# Two helices against an actin-complex subunit: worked steps

The target is Actin-related protein 2/3 complex subunit 5 from Euteleostomi, part of the complex that nucleates branched actin filaments. The binder is a 79-residue minibinder.

Target sequence: LLFTGNMTAALQAALKNPPINTKSQSVKDRAESIVLKVLISFKASDIEKAVQSLDKNGVDLLMKYIYKGFESPSDNSSAVLLQWHEKALAAGGVGSIVRVLTARKTV

Starting design: SNFLSPSEKEKAREERKRLRILLLRIIREALPIAEDLLKAFKKRLKEDPENAERIRETIRRIRNIMRFFRRERRKLRAQ

The predicted pose of the binder on its target:
């Protein structure tokens, strides 16, 4: 999956079927882990194009995962998440931050 | 890594400086939004005891996010 030439497809696949309707923390954590691994794998120069390939719901979902990562950051993730946040914010506007922070259904 | 030439190391250092400035700008925009929302949810908690547990969870998430932004701002400024 990594370095196979279509990282945007990998991102879209990782965002598919988000676990927003389950109470299972282990399912949510596994989905987050998959998304984070994909986000970390991007070159910084490719992030903007990947974000621009997402529709509005995809950008909001990406932002949910970014903010979940902020809640429990790892040593390797924080700078990557901030880089993704910049591009996601440009695409979704400040409203995307409000929507994520006020969301009732979480990833 | 150590296999970079001196000019490649200098170029990488400059790119890290540019990234640092950009990330500080993002934190400057997002942190006030989180602070405003925290204030609003603390008020809502007092007004809506039937949903208190859900509201407390939201408050906890926002506080964790604010802690992250403040930590990253401190780290970026220290470099």
């Amino acid at each position: 999956l990594l370095f196979t030439g279509n990282m945007t497809a990998a991102l879209q696949a990782a965002l598919k079927n988000p676990p927003i309707n389950t109470k299972s923390q282990s399912v949510k954590d596994r989905a987050e882990s998959i998304v984070l691994k994909v986000l970390i794998s991007f070159k910084a120069s490719d992030i903007e194009k990947a974000v621009q390939s997402l529709d509005k719901n995809g950008v909001d979902l990406l932002m949910k995962y970014i903010y979940k990562g902020f809640e429990s950051p790892s040593d390797n993730s924080s700078a990557v998440l901030l880089q993704w946040h910049e591009k996601a914010l440009a695409a979704g506007g400040v409203g995307s931050i409000v929507r994520v922070l006020t969301a009732r259904k979480t990833v | 890594s150590n296999f970079l030439s001196p000019s490649e190391k200098e170029k990488a250092r400059e790119e890290r400086k540019r990234l640092r400035i950009l990330l500080l700008r993002i934190i400057r925009e997002a942190l006030p939004i989180a602070e405003d929302l925290l204030k609003a949810f603390k008020k809502r908690l007092k007004e809506d005891p039937e949903n208190a547990e859900r509201i407390r969870e939201t408050i906890r998430r926002i506080r964790n996010i604010m802690r992250f932004f403040r930590r990253e701002r401190r780290k970026l400024r220290a470099q």

Two binder helices carry the modelled interface. Along helix 1, L19, L22, L23, I26, E29, I33, L37 and F41 follow the target from Q83 to T102. On helix 2, I62, I65, F68 and F69 pack around the target's L101, Y67 and F70, while R61 hydrogen-bonds to the backbone of A103. R54 lies close to the target's R104, like charge facing like.

Structures and outcomes alike are computed, not measured: each effect comes from comparing how a structure prediction model rates the interfaces. Each step modifies the template, meaning the best design so far.

## 1. R54->H/F69->Y

Imagine a version of this binder that differs from the template only by R54->H/F69->Y, both on helix 2. How would its affinity for the target compare?

It is predicted to be lower, so the template stays. H54 still packs on R104 without the arginine's full like charge. Y69 gains a hydrogen bond to the target's Y67 but loses F69's packing on F70, and R61, N64 and I65 all leave E71. The lost nonpolar contact with F70 may outweigh the new polar one.

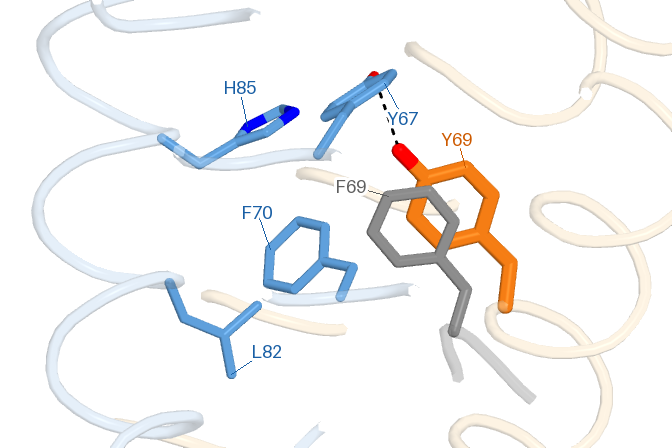
Close-up of F69->Y, with the old side chain in gray, the new one in orange and the target's Y67, F70, L82 and H85 in blue. These views use one predicted model apiece and draw its polar contacts as dashes; only those that persist from model to model count as bonds in the text.

## 2. I62->L/I65->W

If we swap in the I62->L/I65->W variant, does the binder hold onto the target any differently?

Yes, it is predicted to lose hold badly, and the template stays. In the template, I62 packs on L101 and I65 on Y67 and E71, all in the middle of helix 2's contact. The model no longer places the variant reliably, so there are no new contacts to read. Tryptophan's bulk at 65 is one plausible cause.

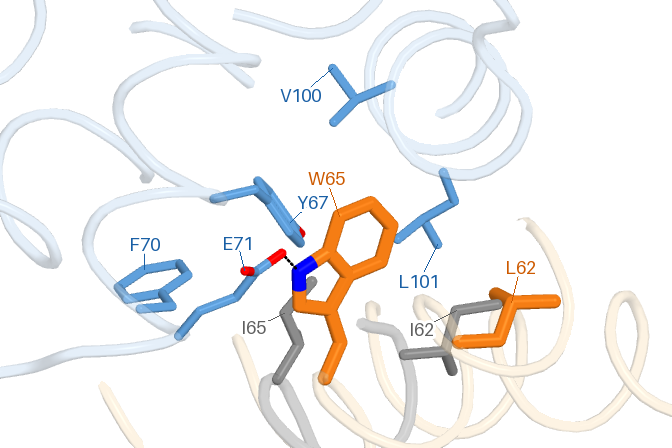
Close-up of I65->W and I62->L, with the target's Y67, F70, E71, V100 and L101.

## 3. L37->K/R54->E/F68->L

What happens to binding if we go with L37->K on helix 1 and R54->E/F68->L on helix 2?

It is predicted to get much weaker; the template stays. L37 packs on L101 and T102, R54 on R104, and F68 on F70, P73 and S78. Again no trustworthy pose emerges. A charged lysine in place of leucine beside L101 probably fits poorly, though the three substitutions cannot be separated.

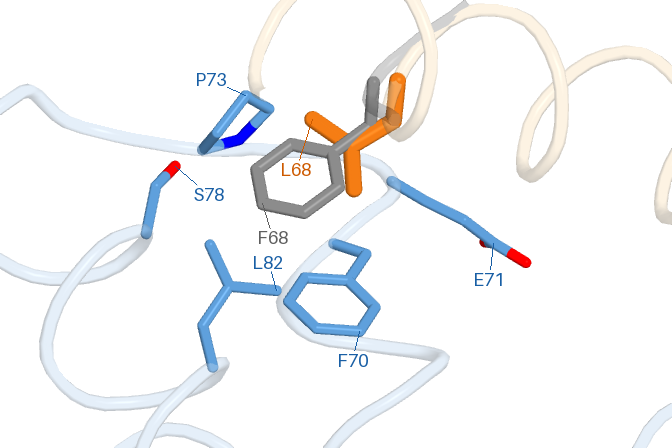
Close-up of F68->L, with the target's F70, E71, P73, S78 and L82.

## 4. L19->K/R61->D

Predict the direction in which L19->K (helix 1) with R61->D (helix 2) shifts affinity for the target.

Sharply downward, by the model's estimate, and the template is kept. L19 packs on Q83; R61 packs on E71 and hydrogen-bonds to the backbone of A103. The variant's placement is too uncertain to show what replaces them. Aspartate would bring negative charge towards E71, which may contribute.

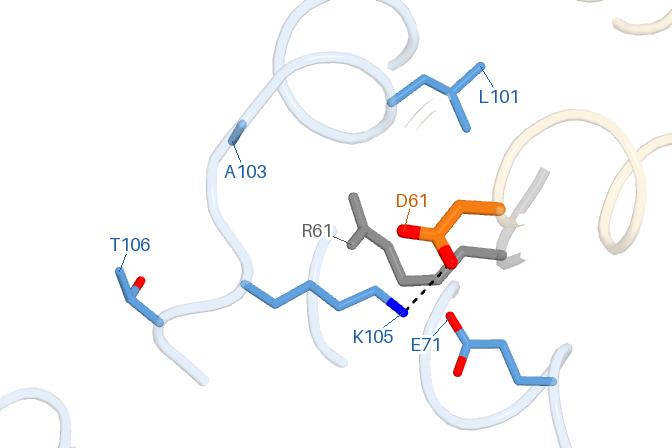
Close-up of R61->D, with the target's E71, L101, A103, K105 and T106.

## 5. I26->V/R54->E

Imagine the template with only I26->V on helix 1 and R54->E on helix 2. How would its affinity compare?

It is predicted to be comparable, so the template does not change. V26 keeps the packing on H85 and adds L82. E54 replaces a like-charge encounter with a salt bridge to R104. That is sensible charge pairing, yet it brings no predicted gain; perhaps this edge of the interface contributes little.

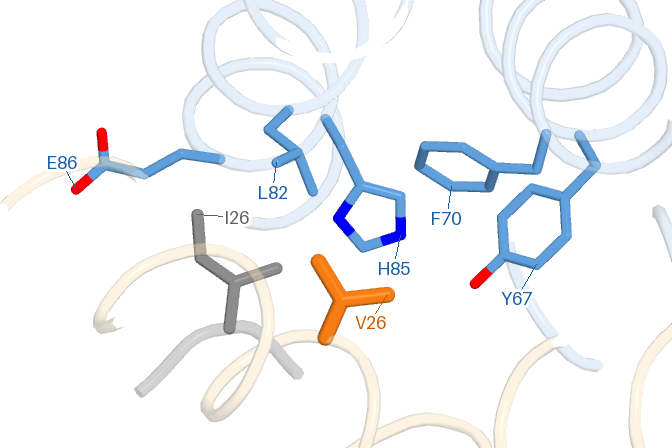
Close-up of I26->V, with the target's Y67, F70, L82, H85 and E86.

## 6. R54->H/T58->V/F69->Y

If we swap in R54->H/T58->V/F69->Y, all on helix 2, does the binder hold on any differently?

Yes, it is predicted to hold on better, and this variant becomes the template. T58 makes only slight contact with L101, whereas V58 packs on L101 and T102. H54 packs on T102 and R104 and hydrogen-bonds to the backbone of T102. Y69 packs on F70 and L82 and hydrogen-bonds to H85. Step 1 had the other two substitutions without T58->V and fell short, so valine's nonpolar side chain appears to make the difference in this company.

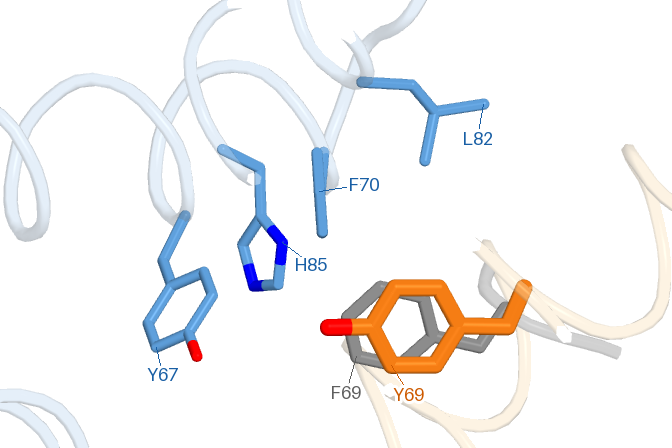
Close-up of F69->Y, with the target's Y67, F70, L82 and H85.

## 7. V58->P/K75->Y

What happens to binding if we go with V58->P/K75->Y, both on helix 2?

It is predicted to weaken greatly, leaving the template in place. V58 packs on L101 and T102, and the binder's K75 forms a salt bridge with the target's D75. No dependable pose is left to compare. Proline tends to disrupt helices, a likely problem at 58, while tyrosine cannot replace lysine's charge.

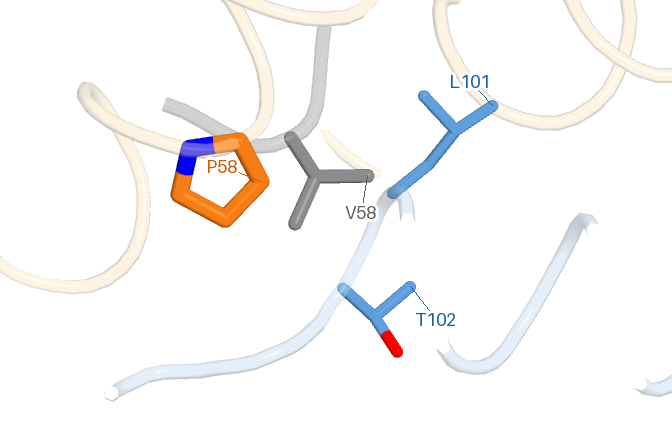
Close-up of V58->P, with the target's L101 and T102.

## 8. R25->M/I26->V/R71->F

Predict the direction in which R25->M/I26->V on helix 1 and R71->F on helix 2 shift affinity.

Neither direction: affinity is expected to be about the same, and the template stays. R25 and R71 make only slight contact with E86 and P73, and their replacements make none that lasts. V26 packs on H85 and E86, where I26 packed on L82 and E86. Little contact is at stake, which may be why little changes.

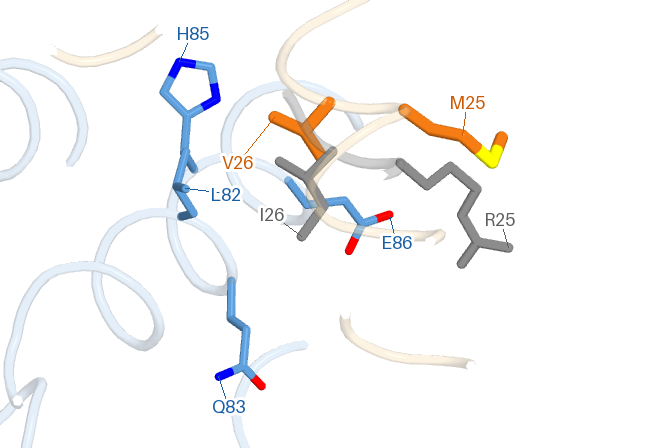
Close-up of I26->V and R25->M, with the target's L82, Q83, H85 and E86.

## 9. L19->S/I33->W

Imagine the template altered only by L19->S/I33->W, both on helix 1. How would its affinity compare?

Far lower, according to the prediction; the template is retained. L19's light contact with Q83 disappears with serine. W33 keeps I33's packing on V94 and even adds I97, while H54 no longer packs on T102. These contacts do not explain so large a drop.

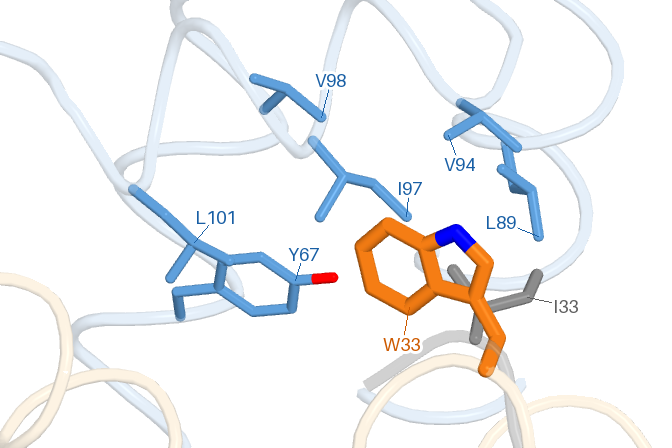
Close-up of I33->W, with the target's Y67, L89, V94, I97, V98 and L101.

## 10. R61->S/I62->V

If we swap in R61->S/I62->V on helix 2, does the binder hold onto the target any differently?

Yes, it is predicted to lose hold, so the template stands. R61 hydrogen-bonds to the backbone of L101 and A103 and packs on L101; S61 only grazes L101. V62 also makes weaker contact there than I62. Both new side chains are smaller, which probably leaves L101 less well covered.

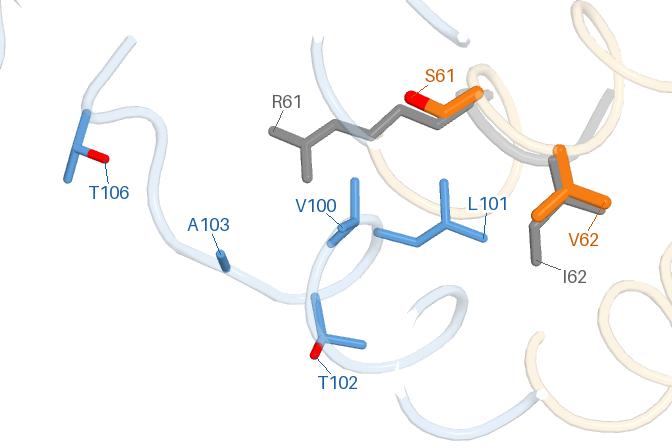
Close-up of R61->S and I62->V, with the target's V100, L101, T102, A103 and T106.

## 11. H54->Q/V58->T

What happens to binding if we go with H54->Q/V58->T on helix 2?

A much weaker interface is predicted, and the template remains. Q54 hydrogen-bonds to R104 but gives up H54's bond to the backbone of T102 and its packing. T58 has only light contact with L101 and T102. Swapping valine's nonpolar surface for a more polar side chain likely costs packing, in line with step 6.

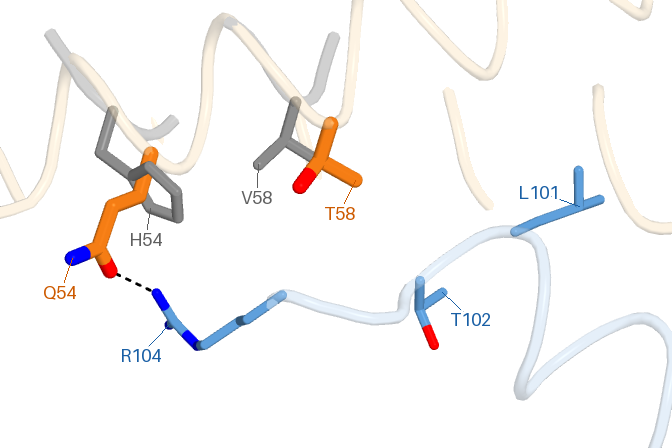
Close-up of H54->Q and V58->T, with the old binder laid onto the new pose and the target's L101, T102 and R104.

## 12. V58->I/R61->K/Y69->F

Predict the direction in which V58->I/R61->K/Y69->F, all on helix 2, shifts affinity.

Steeply downward, the model suggests; the template is unchanged. I58 touches L101 and T102 only lightly, despite being larger than valine. K61 keeps the positive charge and hydrogen-bonds to the backbone of V100 and A103, but no longer packs on L101. F69 packs on Y67 and F70 without Y69's hydrogen bond to H85. Weaker cover over L101 may matter most.

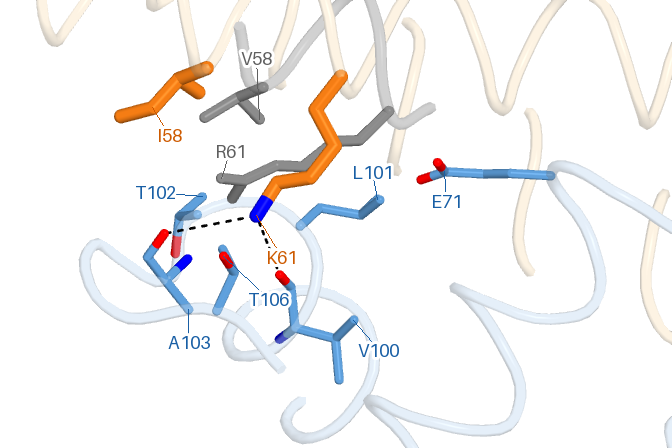
Close-up of R61->K and V58->I, with the target's E71, V100, L101, T102, A103 and T106.

## 13. L22->S/R61->W

Imagine the template with only L22->S on helix 1 and R61->W on helix 2. How would its affinity compare?

It is predicted to be far lower, and the template holds. L22 has slight contact with Q83 and E86; S22 has none that persists. W61 packs on Y67 and V100 and hydrogen-bonds to E71, but R61's bonds to the backbone of L101 and A103 are gone. Tryptophan's lack of positive charge may also count against it.

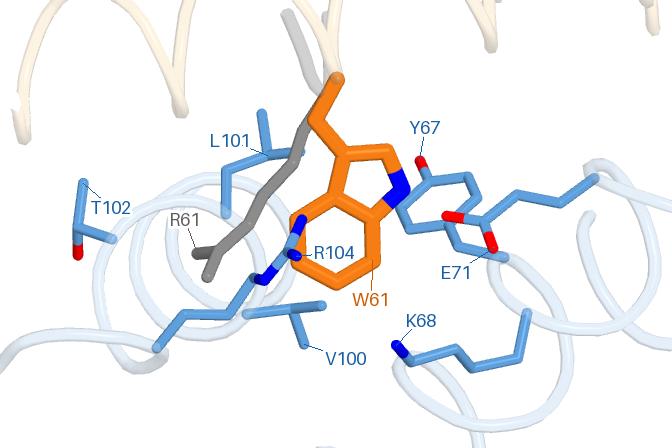
Close-up of R61->W, with the target's Y67, K68, E71, V100, L101, T102 and R104.

## 14. L23->N/F68->L

If we swap in L23->N on helix 1 and F68->L on helix 2, does the binder hold on any differently?

Yes, much of its hold is predicted to go, and the template stays. N23 keeps L82 but loses A79. L68 keeps F70 and P73 but loses S78 and L82. I65 and Y69 also leave F70. A polar side chain and a smaller one both reduce nonpolar cover here, a plausible reason for the drop.

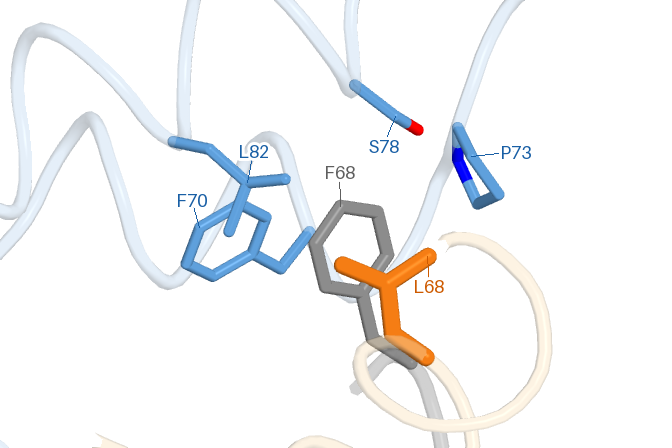
Close-up of F68->L, with the target's F70, P73, S78 and L82.

## 15. L22->H/A30->L

What happens to binding if we go with L22->H/A30->L, both on helix 1?

It is predicted to improve, and this variant becomes the template. L22 barely reaches Q83 and E86, while H22 hydrogen-bonds to E86. A30 only brushes H85, and the larger L30 packs on it. Y69's hydrogen bond moves from H85 to Y67. Better use of two lightly engaged positions may explain the gain, but their shares are unknown.

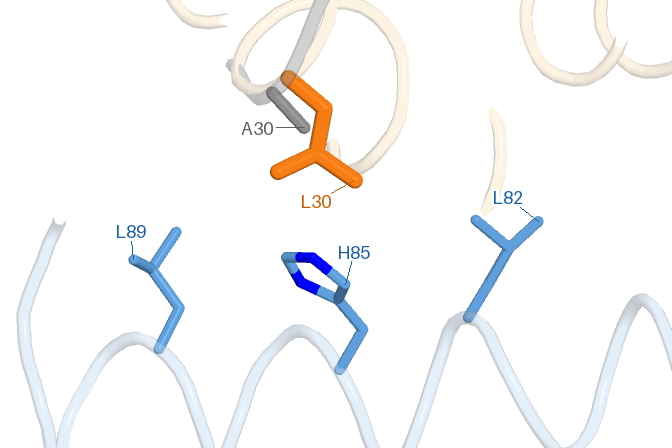
Close-up of A30->L, with the target's L82, H85 and L89.

## 16. I27->V/L30->T/R61->Y

Predict the direction in which I27->V/L30->T on helix 1 and R61->Y on helix 2 shift affinity.

Strongly downward, in the model's view, so the template is kept. I27 packs on L82, and V27 has no lasting contact. T30 packs on I97 instead of H85. Y61 packs on E71 and L101 but loses R61's bonds to the backbone of L101 and A103. The smaller side chains at 27 and 30 probably fill less space.

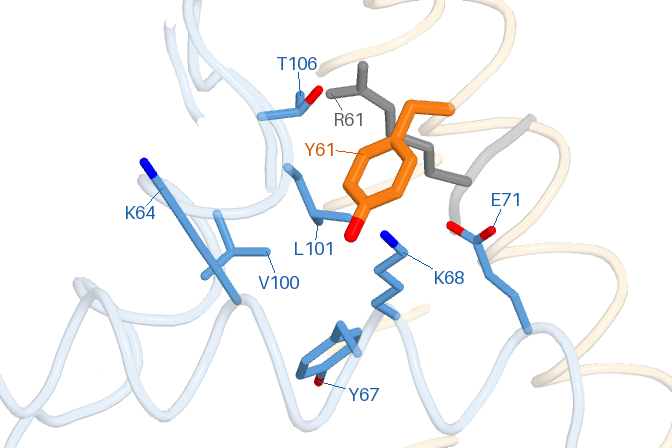
Close-up of R61->Y, with the target's K64, Y67, K68, E71, V100, L101 and T106.

## The design that stands

The overall best is the variant from step 15, carrying L22->H/A30->L/R54->H/T58->V/F69->Y. It is predicted to bind far better than the starting design, through a confidently modelled interface.

Final design: SNFLSPSEKEKAREERKRLRIHLLRIIRELLPIAEDLLKAFKKRLKEDPENAEHIREVIRRIRNIMRFYRRERRKLRAQ

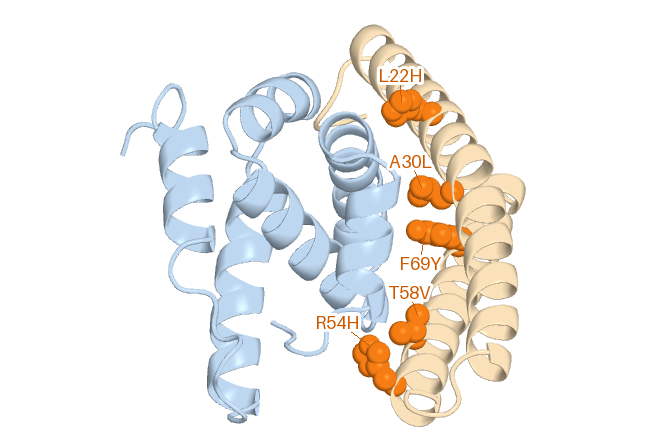
The whole final complex, with the target in pale blue, the binder in pale orange and the side chains that differ from the start as orange spheres.

## What this target wants from a binder

The predictions favor a nonpolar core on both helices. On helix 1, L23, I26 and I27 meet L82, L30 packs on H85, and I33 and L37 meet V94 and V98. On helix 2, V58 and I62 cover L101, while F68 and Y69 meet F70. Position 26 tolerates valine in two combinations that come out about level.

Position 58 offers the clearest lesson: adding valine turns a losing pair into a winning trio, and proline, threonine and isoleucine all appear in much weaker variants. Keeping F68 aromatic also looks wise, since leucine features in two large losses, though never alone.

Polar side chains seem to suit the rim. H22 meets E86, H54 meets the backbone of T102, and the binder's K75 pairs with the target's D75. R61 reaches the backbone of L101 and A103; aspartate, serine, lysine, tryptophan and tyrosine there all belong to losing combinations, so arginine is the safer choice, even if its own share is unproven.

What to avoid, on this evidence, is polar or charged replacement of the core leucines, proline within helix 2, and the assumption that a new contact guarantees a gain. W33 adds one and its variant still falls far behind.